Scientist: The target is an ester cyclase from Thermomicrobia: MSKGIPEVVSGLVDAWNAHDPDRVAEFHAPEYVGHDIVQVRPEIGPEGARRAFCRFLRAFPDLELIPDQLLTEGDHAALLWRIRGTHTGTLLRIPPSGRRLEFTGISMLEIRGDRVVRRFTLWDLAGVLRQIGLLPALPEE

The starting minibinder is: PSPEEELEMIELNGALIKLAAENVEIYRKILRVFRALVAAEGDEEEQARISREAIEDAREAVRQ

Predicted complex (target, then binder):
């Protein structure tokens, strides 16, 4: 029997927290397409998933992914999460700040069998930029 | 897209994530927009329509 969606998501979270790019990649189908709000090019297949994870791991070698809330609907899931880490590597085109960061995101997943076939992620880049001093505080509204 | 427009979108995304963390109905709507975009794959006009509506709905939710 294939795993349920919560078990697949839990396994993927465990792979992230093990800092194991090979395990992360194995959760993704050959036809997988992943989108991140700040990336123009989609990530394709298990190798695309590996590269996406490695970008975060490079930026935060001590990363911790905290799954806050999972919703499921049919073959789809949304995971609300936080990442904690020390910004010691390049993140996107931002040089390391040395700062301890925490930021939130939502990943929407389509899961077929026991593999992720599609992902779209929103994460709080504005909050990250504020924590590292590249964006001023929001005006009070 | 201008730097100002990019900043507005990243600010909107951050505010929307915070609202979703506090309000499960907003969180469910985000998932349903994703499902609708997946269902419209291959139909660029329909995907664009879904996206524009979702962005406007997000702006409204953040204002409240």
């Amino acid at each position: 029997m294939s795993k349920g969606i919560p078990e697949v998501v839990s396994g993927l979270v465990d792979a992230w927290n093990a800092h194991d790019p090979d395990r992360v990649a194995e959760f993704h189908a050959p036809e997988y397409v992943g989108h991140d709000i700040v990336q123009v090019r989609p990530e394709i297949g298990p190798e695309g998933a590996r590269r996406a994870f490695c970008r975060f791991l490079r930026a935060f070698p001590d990363l911790e992914l905290i799954p806050d809330q999972l919703l499921t609907e049919g073959d789809h899931a949304a995971l609300l999460w936080r990442i904690r880490g020390t910004h010691t590597g390049t993140l996107l085109r931002i040089p390391p700040s040395g700062r301890r960061l925490e930021f939130t995101g939502i990943s929407m997943l389509e899961i077929r069998g026991d593999r992720v076939v599609r992902r779209f992620t929103l994460w709080d880049l504005a909050g990250v930029l504020r924590q590292i001093g590249l964006l001023p505080a929001l005006p009070e509204e | 897209p201008s730097p100002e427009e990019e900043l507005e979108m990243i600010e909107l995304n951050g505010a929307l994530i915070k609202l979703a963390a506090e309000n499960v109905e907003i969180y469910r709507k985000i998932l349903r927009v994703f499902r609708a975009l997946v269902a419209a794959e291959g139909d660029e006009e329909e995907q664009a329509r879904i996206s524009r509506e979702a962005i406007e709905d997000a702006r409204e939710a953040v204002r409240q």

Colleague: Every structure and binding verdict here is computed from a modelled interface, not measured.

Scientist: Are the binder mutations Y27N and R35K likely to make it stickier?

Colleague: No, likely far less sticky. Binder Y27 lies against target Q69, L71, A78, L80 and I106 and hydrogen-bonds to the target backbone, while R35 forms a salt bridge with target E73. The mutant has no reliable placement. Asparagine may be too small and polar to replace the ring, though R35K could contribute.

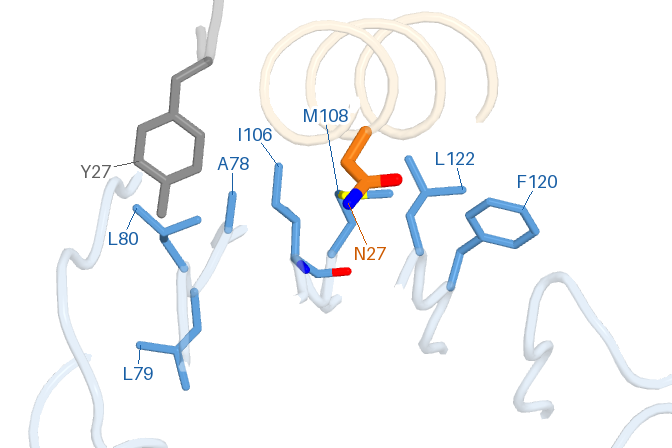
Y27N overlaid on the earlier pose, with the old side chain gray, the new one orange and target residues including A78, L80 and I106 blue. The close-ups each come from a single predicted structure, whose polar contacts are dashed; only those that persist from model to model count as bonds in the text.

Scientist: How would A20I with V24T change the interaction?

Colleague: It would weaken it greatly, the prediction says. Binder A20 only grazes target I106, and V24 rests on target L71. No convincing complex emerges, so crowding by isoleucine or a poorly accommodated threonine hydroxyl are only guesses.

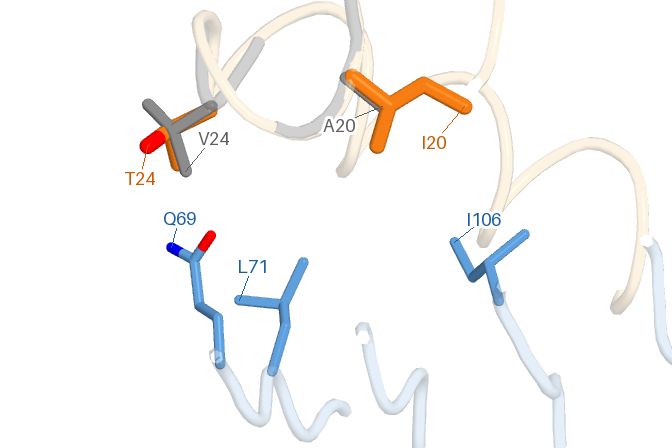
V24T and A20I with target Q69, L71 and I106.

Scientist: Imagine the starting design with only V24Y and R28H. How would its affinity compare?

Colleague: Predicted affinity is much lower. Both original residues meet target L71, R28 only lightly. The mutant's position is uncertain, and those contacts don't reveal which change matters.

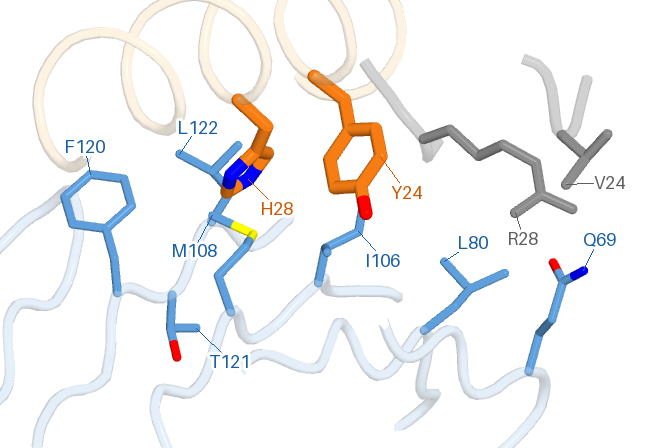
V24Y and R28H overlaid on the earlier pose, with target Q69, L80 and I106.

Scientist: What would you expect L7V and E11A to do to binding?

Colleague: I'd expect them to weaken it sharply. On the binder's first helix, L7 touches target L135 and E11 pairs with target R130. No dependable binding mode appears, but valine has less reach and alanine cannot form a salt bridge, so this end may lose its hold.

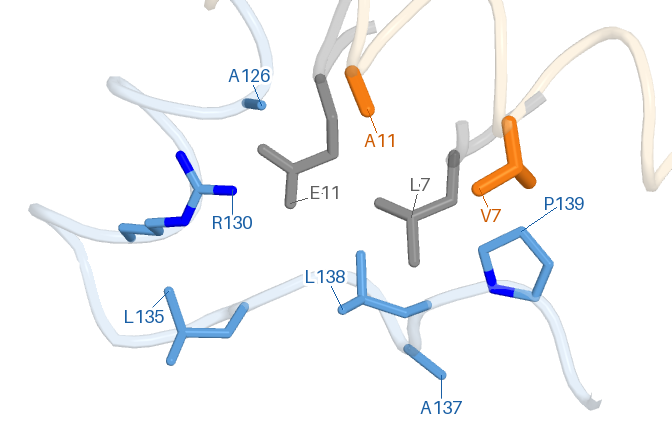
E11A and L7V with target A126, R130 and L135.

Scientist: Would L31A with R32W make the binder stickier?

Colleague: No, it is predicted to be much less sticky, with no settled pose. Binder L31 nestles among target L71, H76, A77 and A78, and R32 pairs with target E73. Alanine probably leaves a hollow, while tryptophan removes a complementary charge.

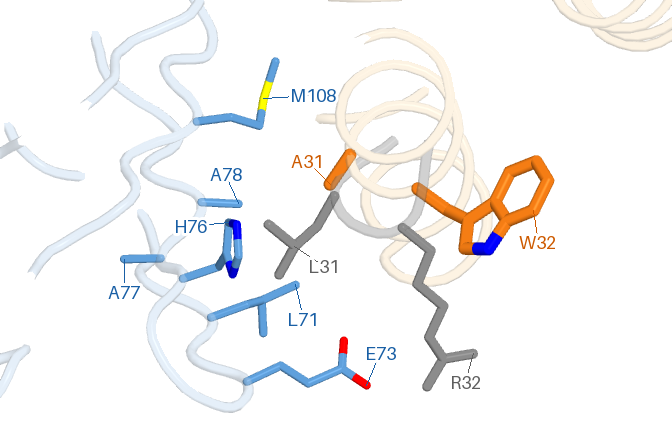
L31A and R32W with target L71, E73, H76 and A78.

Scientist: How would I10L and V24Y alter the interaction?

Colleague: They are predicted to strengthen it, and both carry forward into the best design so far. Binder L10 keeps the contact with target L125 but not A126, and Y24 sits on target L71 as valine does. Binder A21 trades packing against target L80 for a backbone hydrogen bond to Q69. Tyrosine thus fits here, casting suspicion on R28H earlier, though neither new mutation is isolated.

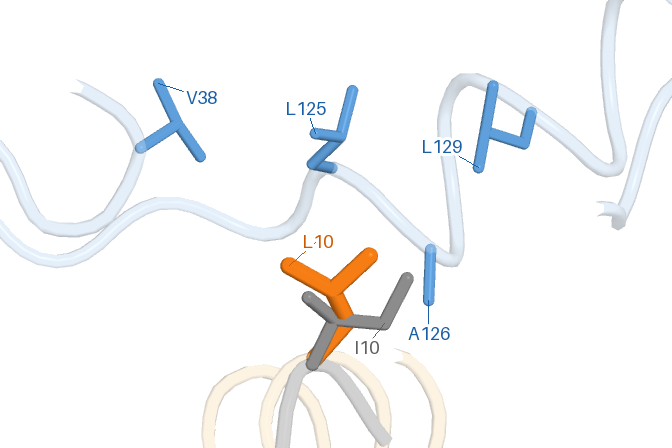
I10L with target L125, A126 and L129.

Scientist: Suppose that design also has I17L and E41A. How does affinity compare?

Colleague: Computed affinity is far lower, and the mutant can't be placed reliably. Binder I17 fits against target T104, G105, L122 and W123, while E41, in a loop, pairs with target R118. Leucine's different branching may spoil the fit, and alanine forfeits the salt bridge.

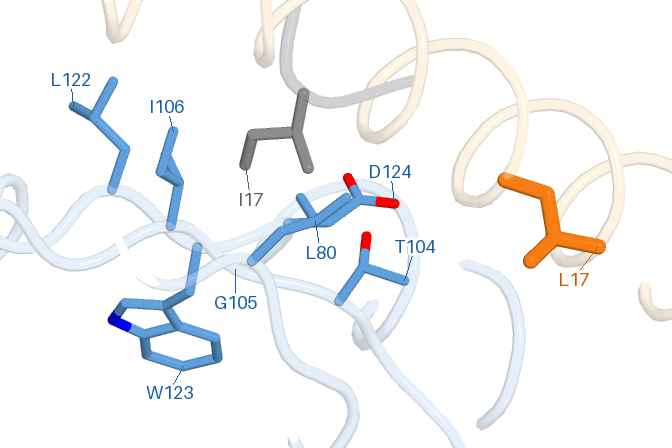
I17L overlaid on the earlier pose, with target T104, G105, L122 and W123.

Scientist: What should N13M and R28E do to binding strength, if anything?

Colleague: The forecast is a large drop, with no clear bound arrangement. Binder N13 just brushes target I37 and L122. In the best design so far, however, R28 leans on target L71 and forms a salt bridge with E73, so glutamate plausibly turns attraction into repulsion.

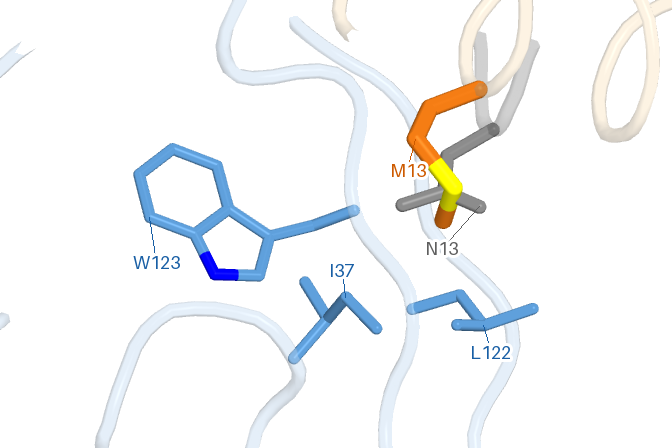
N13M overlaid on the earlier pose, with target I37, L122 and W123.

Scientist: Is a mutant with N13V and V38D likely to be stickier?

Colleague: No, likely much less sticky. Both positions make only glancing contacts, V38 with target H76, E110 and R118. Aspartate might be repelled by target E110 or destabilize the binder's second helix, but no trustworthy pose confirms either.

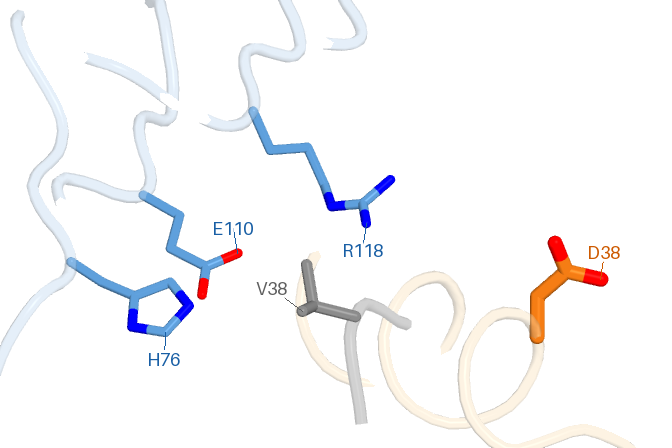
V38D overlaid on the earlier pose, with target H76, E110 and R118.

Scientist: How would the interaction respond to E6R and R28L?

Colleague: It would weaken markedly in the model, leaving the placement unresolved. Binder E6 has no lasting target contact, whereas replacing R28 again removes its pairing with target E73. That loss is the likelier cause, although E6R isn't ruled out.

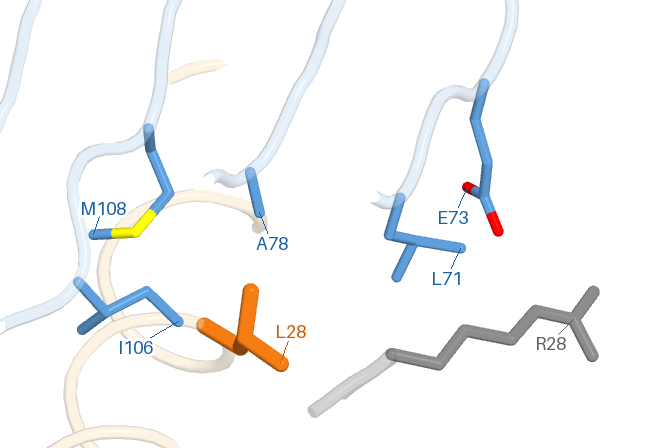
R28L overlaid on the earlier pose, with target L71 and E73.

Scientist: Picture the best design so far with Y27K and I30T. Where would its affinity stand?

Colleague: Far lower, by prediction, and without a credible complex. Binder Y27 covers target L71, A78 and L80, and I30 meets target I106 and M108. A charge and a hydroxyl probably suit this nonpolar strand surface poorly.

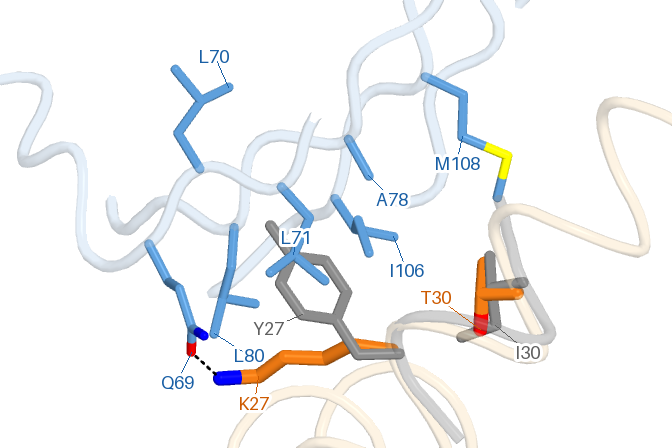
Y27K and I30T with target L71, A78, L80, I106 and M108.

Scientist: What do you expect from A21R and I55V?

Colleague: I expect stronger binding, and both are kept. Binder A21 offers a backbone hydrogen bond to target Q69. Arginine instead lies along target L80, forms a salt bridge with D68, and hydrogen-bonds to T104 and the W81 backbone, despite the like charge of target R82 nearby. Binder F34 also gains contact with target E110. Position 55, on the third helix, has no steady target contact before or after, so the visible changes centre on R21, though the mutations aren't separated.

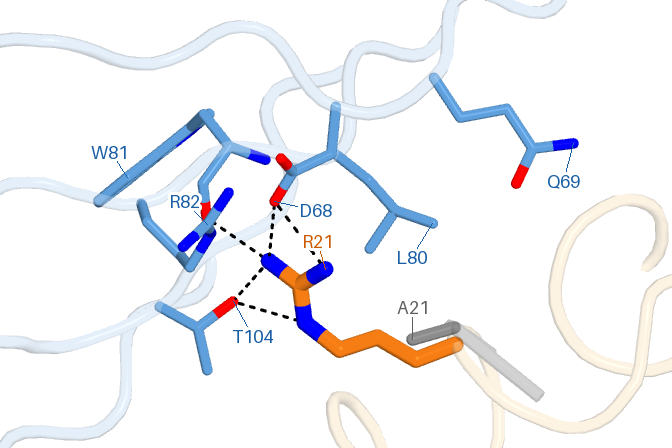
A21R with target D68, L80, W81, R82 and T104.

Scientist: Are N13K and Y27L likely to add stickiness?

Colleague: No, a large loss is predicted, and the pose becomes uncertain. Binder N13 only skims target I37, L122 and W123, while Y27 both packs against and hydrogen-bonds to the target's strands. Leucine is nonpolar but may not substitute for a flat ring, and lysine brings charge near a greasy patch.

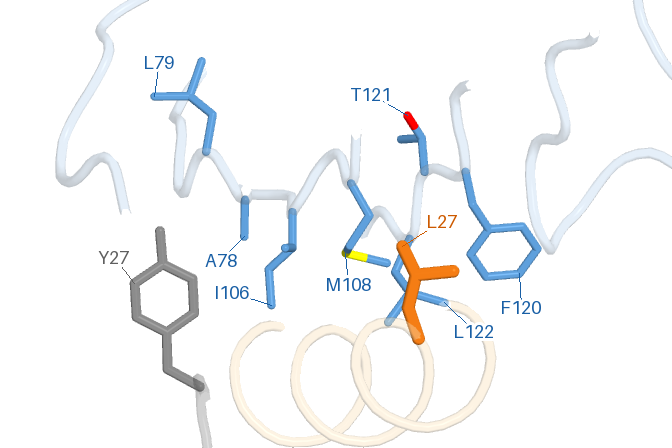
Y27L overlaid on the earlier pose, with target A78, I106 and M108.

Scientist: How would Y27F and F34W change the interaction?

Colleague: They would strengthen it, as modelled, and both join the best design so far. Binder F27 gives up tyrosine's hydrogen bonds to the target backbone but keeps its packing and adds target I106, suggesting the ring matters more than the hydroxyl. W34 retains target H76, M108, R118 and F120, losing L109 and E110. Binder R21 and V38 gain packing against target T104 and R118, respectively. The credit belongs to the pair.

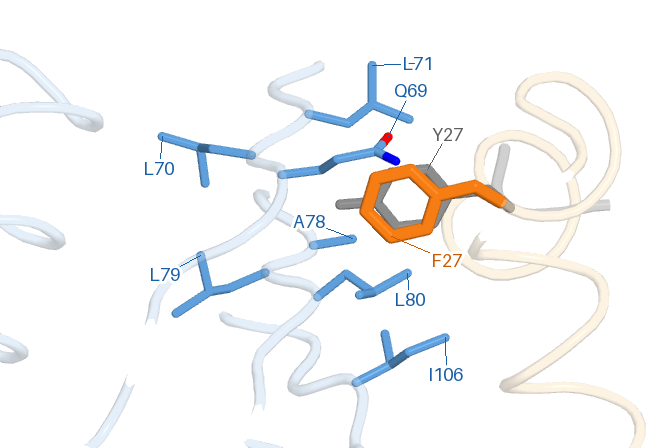
Y27F with target Q69, L71, A78, L80 and I106.

Scientist: Imagine adding only N13L and G14Y. How would affinity compare?

Colleague: Predicted affinity is much lower. Faint contacts become firm ones, L13 with target I37 and L122, and Y14 with target D124. Yet binder I17 loses target G105 and I106 while gaining D124. The added bulk may nudge I17 out of its seat.

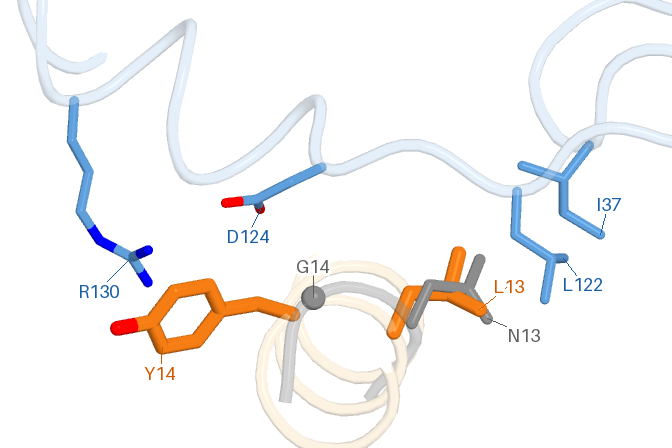
N13L and G14Y with target I37, L122 and D124.

Scientist: What would E11Y and R35N do to binding strength?

Colleague: Probably weaken it, according to the model. Binder Y11 touches target A126, L135 and L138 but lacks glutamate's salt bridge to R130. N35 hydrogen-bonds to target E73 and H76 in place of arginine's salt bridge to E73. Binder I17 again slips off target G105. New packing, here and elsewhere, apparently doesn't repay the lost charge pairs.

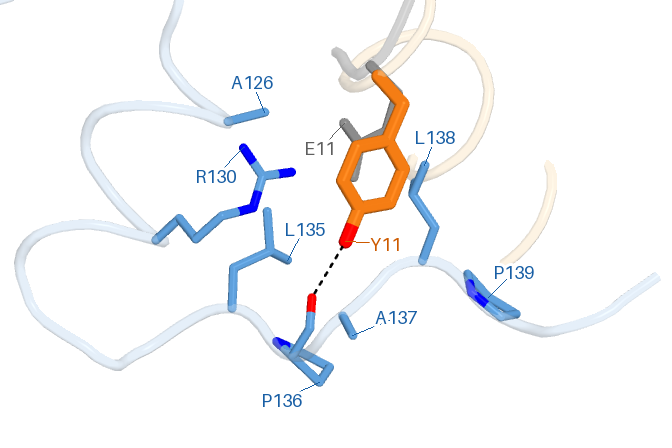
E11Y with target A126, R130, L135 and L138.

Scientist: Would R21P and E41R make it stickier?

Colleague: No, it is predicted to be far less sticky, with no well-defined complex. Binder R21 now rests on target L80 and T104, and E41 pairs with target R118. Proline may distort the first helix, while R41 would face another positive charge.

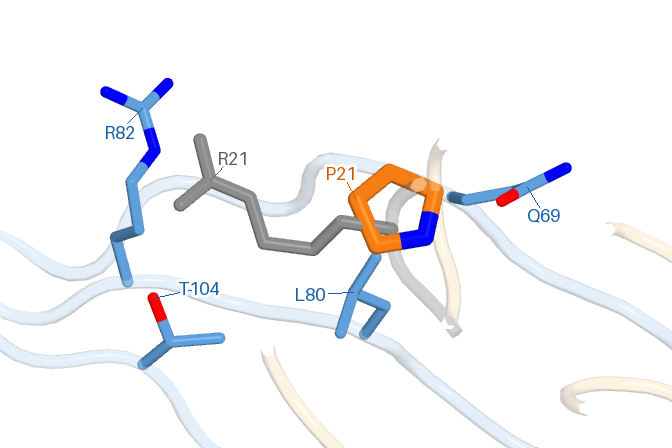
R21P with target L80, R82 and T104.

Scientist: How would L10E and R21K affect the interaction?

Colleague: They would weaken the modelled interaction substantially. Binder E10 still meets target L125, but sets a charge against a nonpolar side chain. K21 scarcely reaches target L80 and T104, where arginine packs, and binder L31 loses contact with target E73. Either mutation could be responsible.

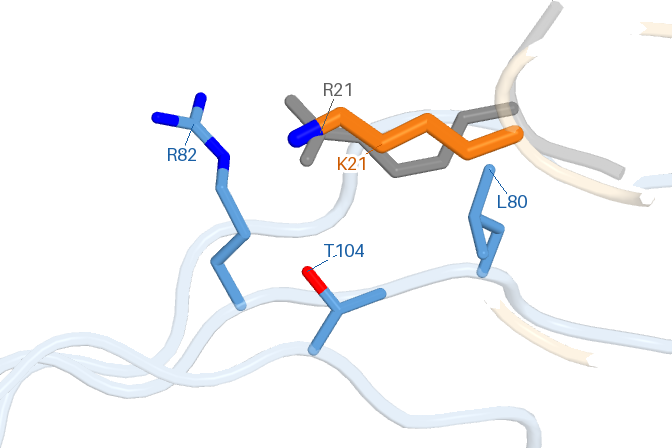
R21K with target L80, R82 and T104.

Scientist: Which design is best overall?

Colleague: The one carrying I10L, A21R, V24Y, Y27F, F34W and I55V, with a confidently modelled interface and far better predicted binding than the start: PSPEEELEMLELNGALIKLARENYEIFRKILRVWRALVAAEGDEEEQARISREAVEDAREAVRQ

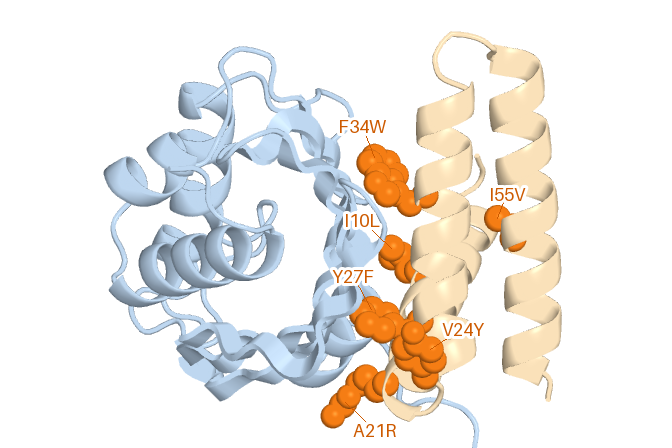
The final complex, with the target pale blue, the binder pale orange and side chains that differ from the start as orange spheres.

Scientist: What does this target want from a binder?

Colleague: The predictions favor nonpolar cover for the target's strands: isoleucine at binder position 17, aromatic rings at 27 and 34, and Y24, I30 and L31 alongside. Binder L7 and L10 extend that cover to target L135 and L125, and arginine at 21 reaches target L80 and T104. Around this core they favor complementary charges: binder E11 for target R130, E41 for target R118, and R28, R32 and R35 for target E73.

Because the mutations come in pairs, single-position lessons are inferences. Still, the predictions argue against removing or reversing those charges, putting small or polar residues in the core, losing the ring at 27, adding bulk at 13 and 14 together, or placing proline in the first helix.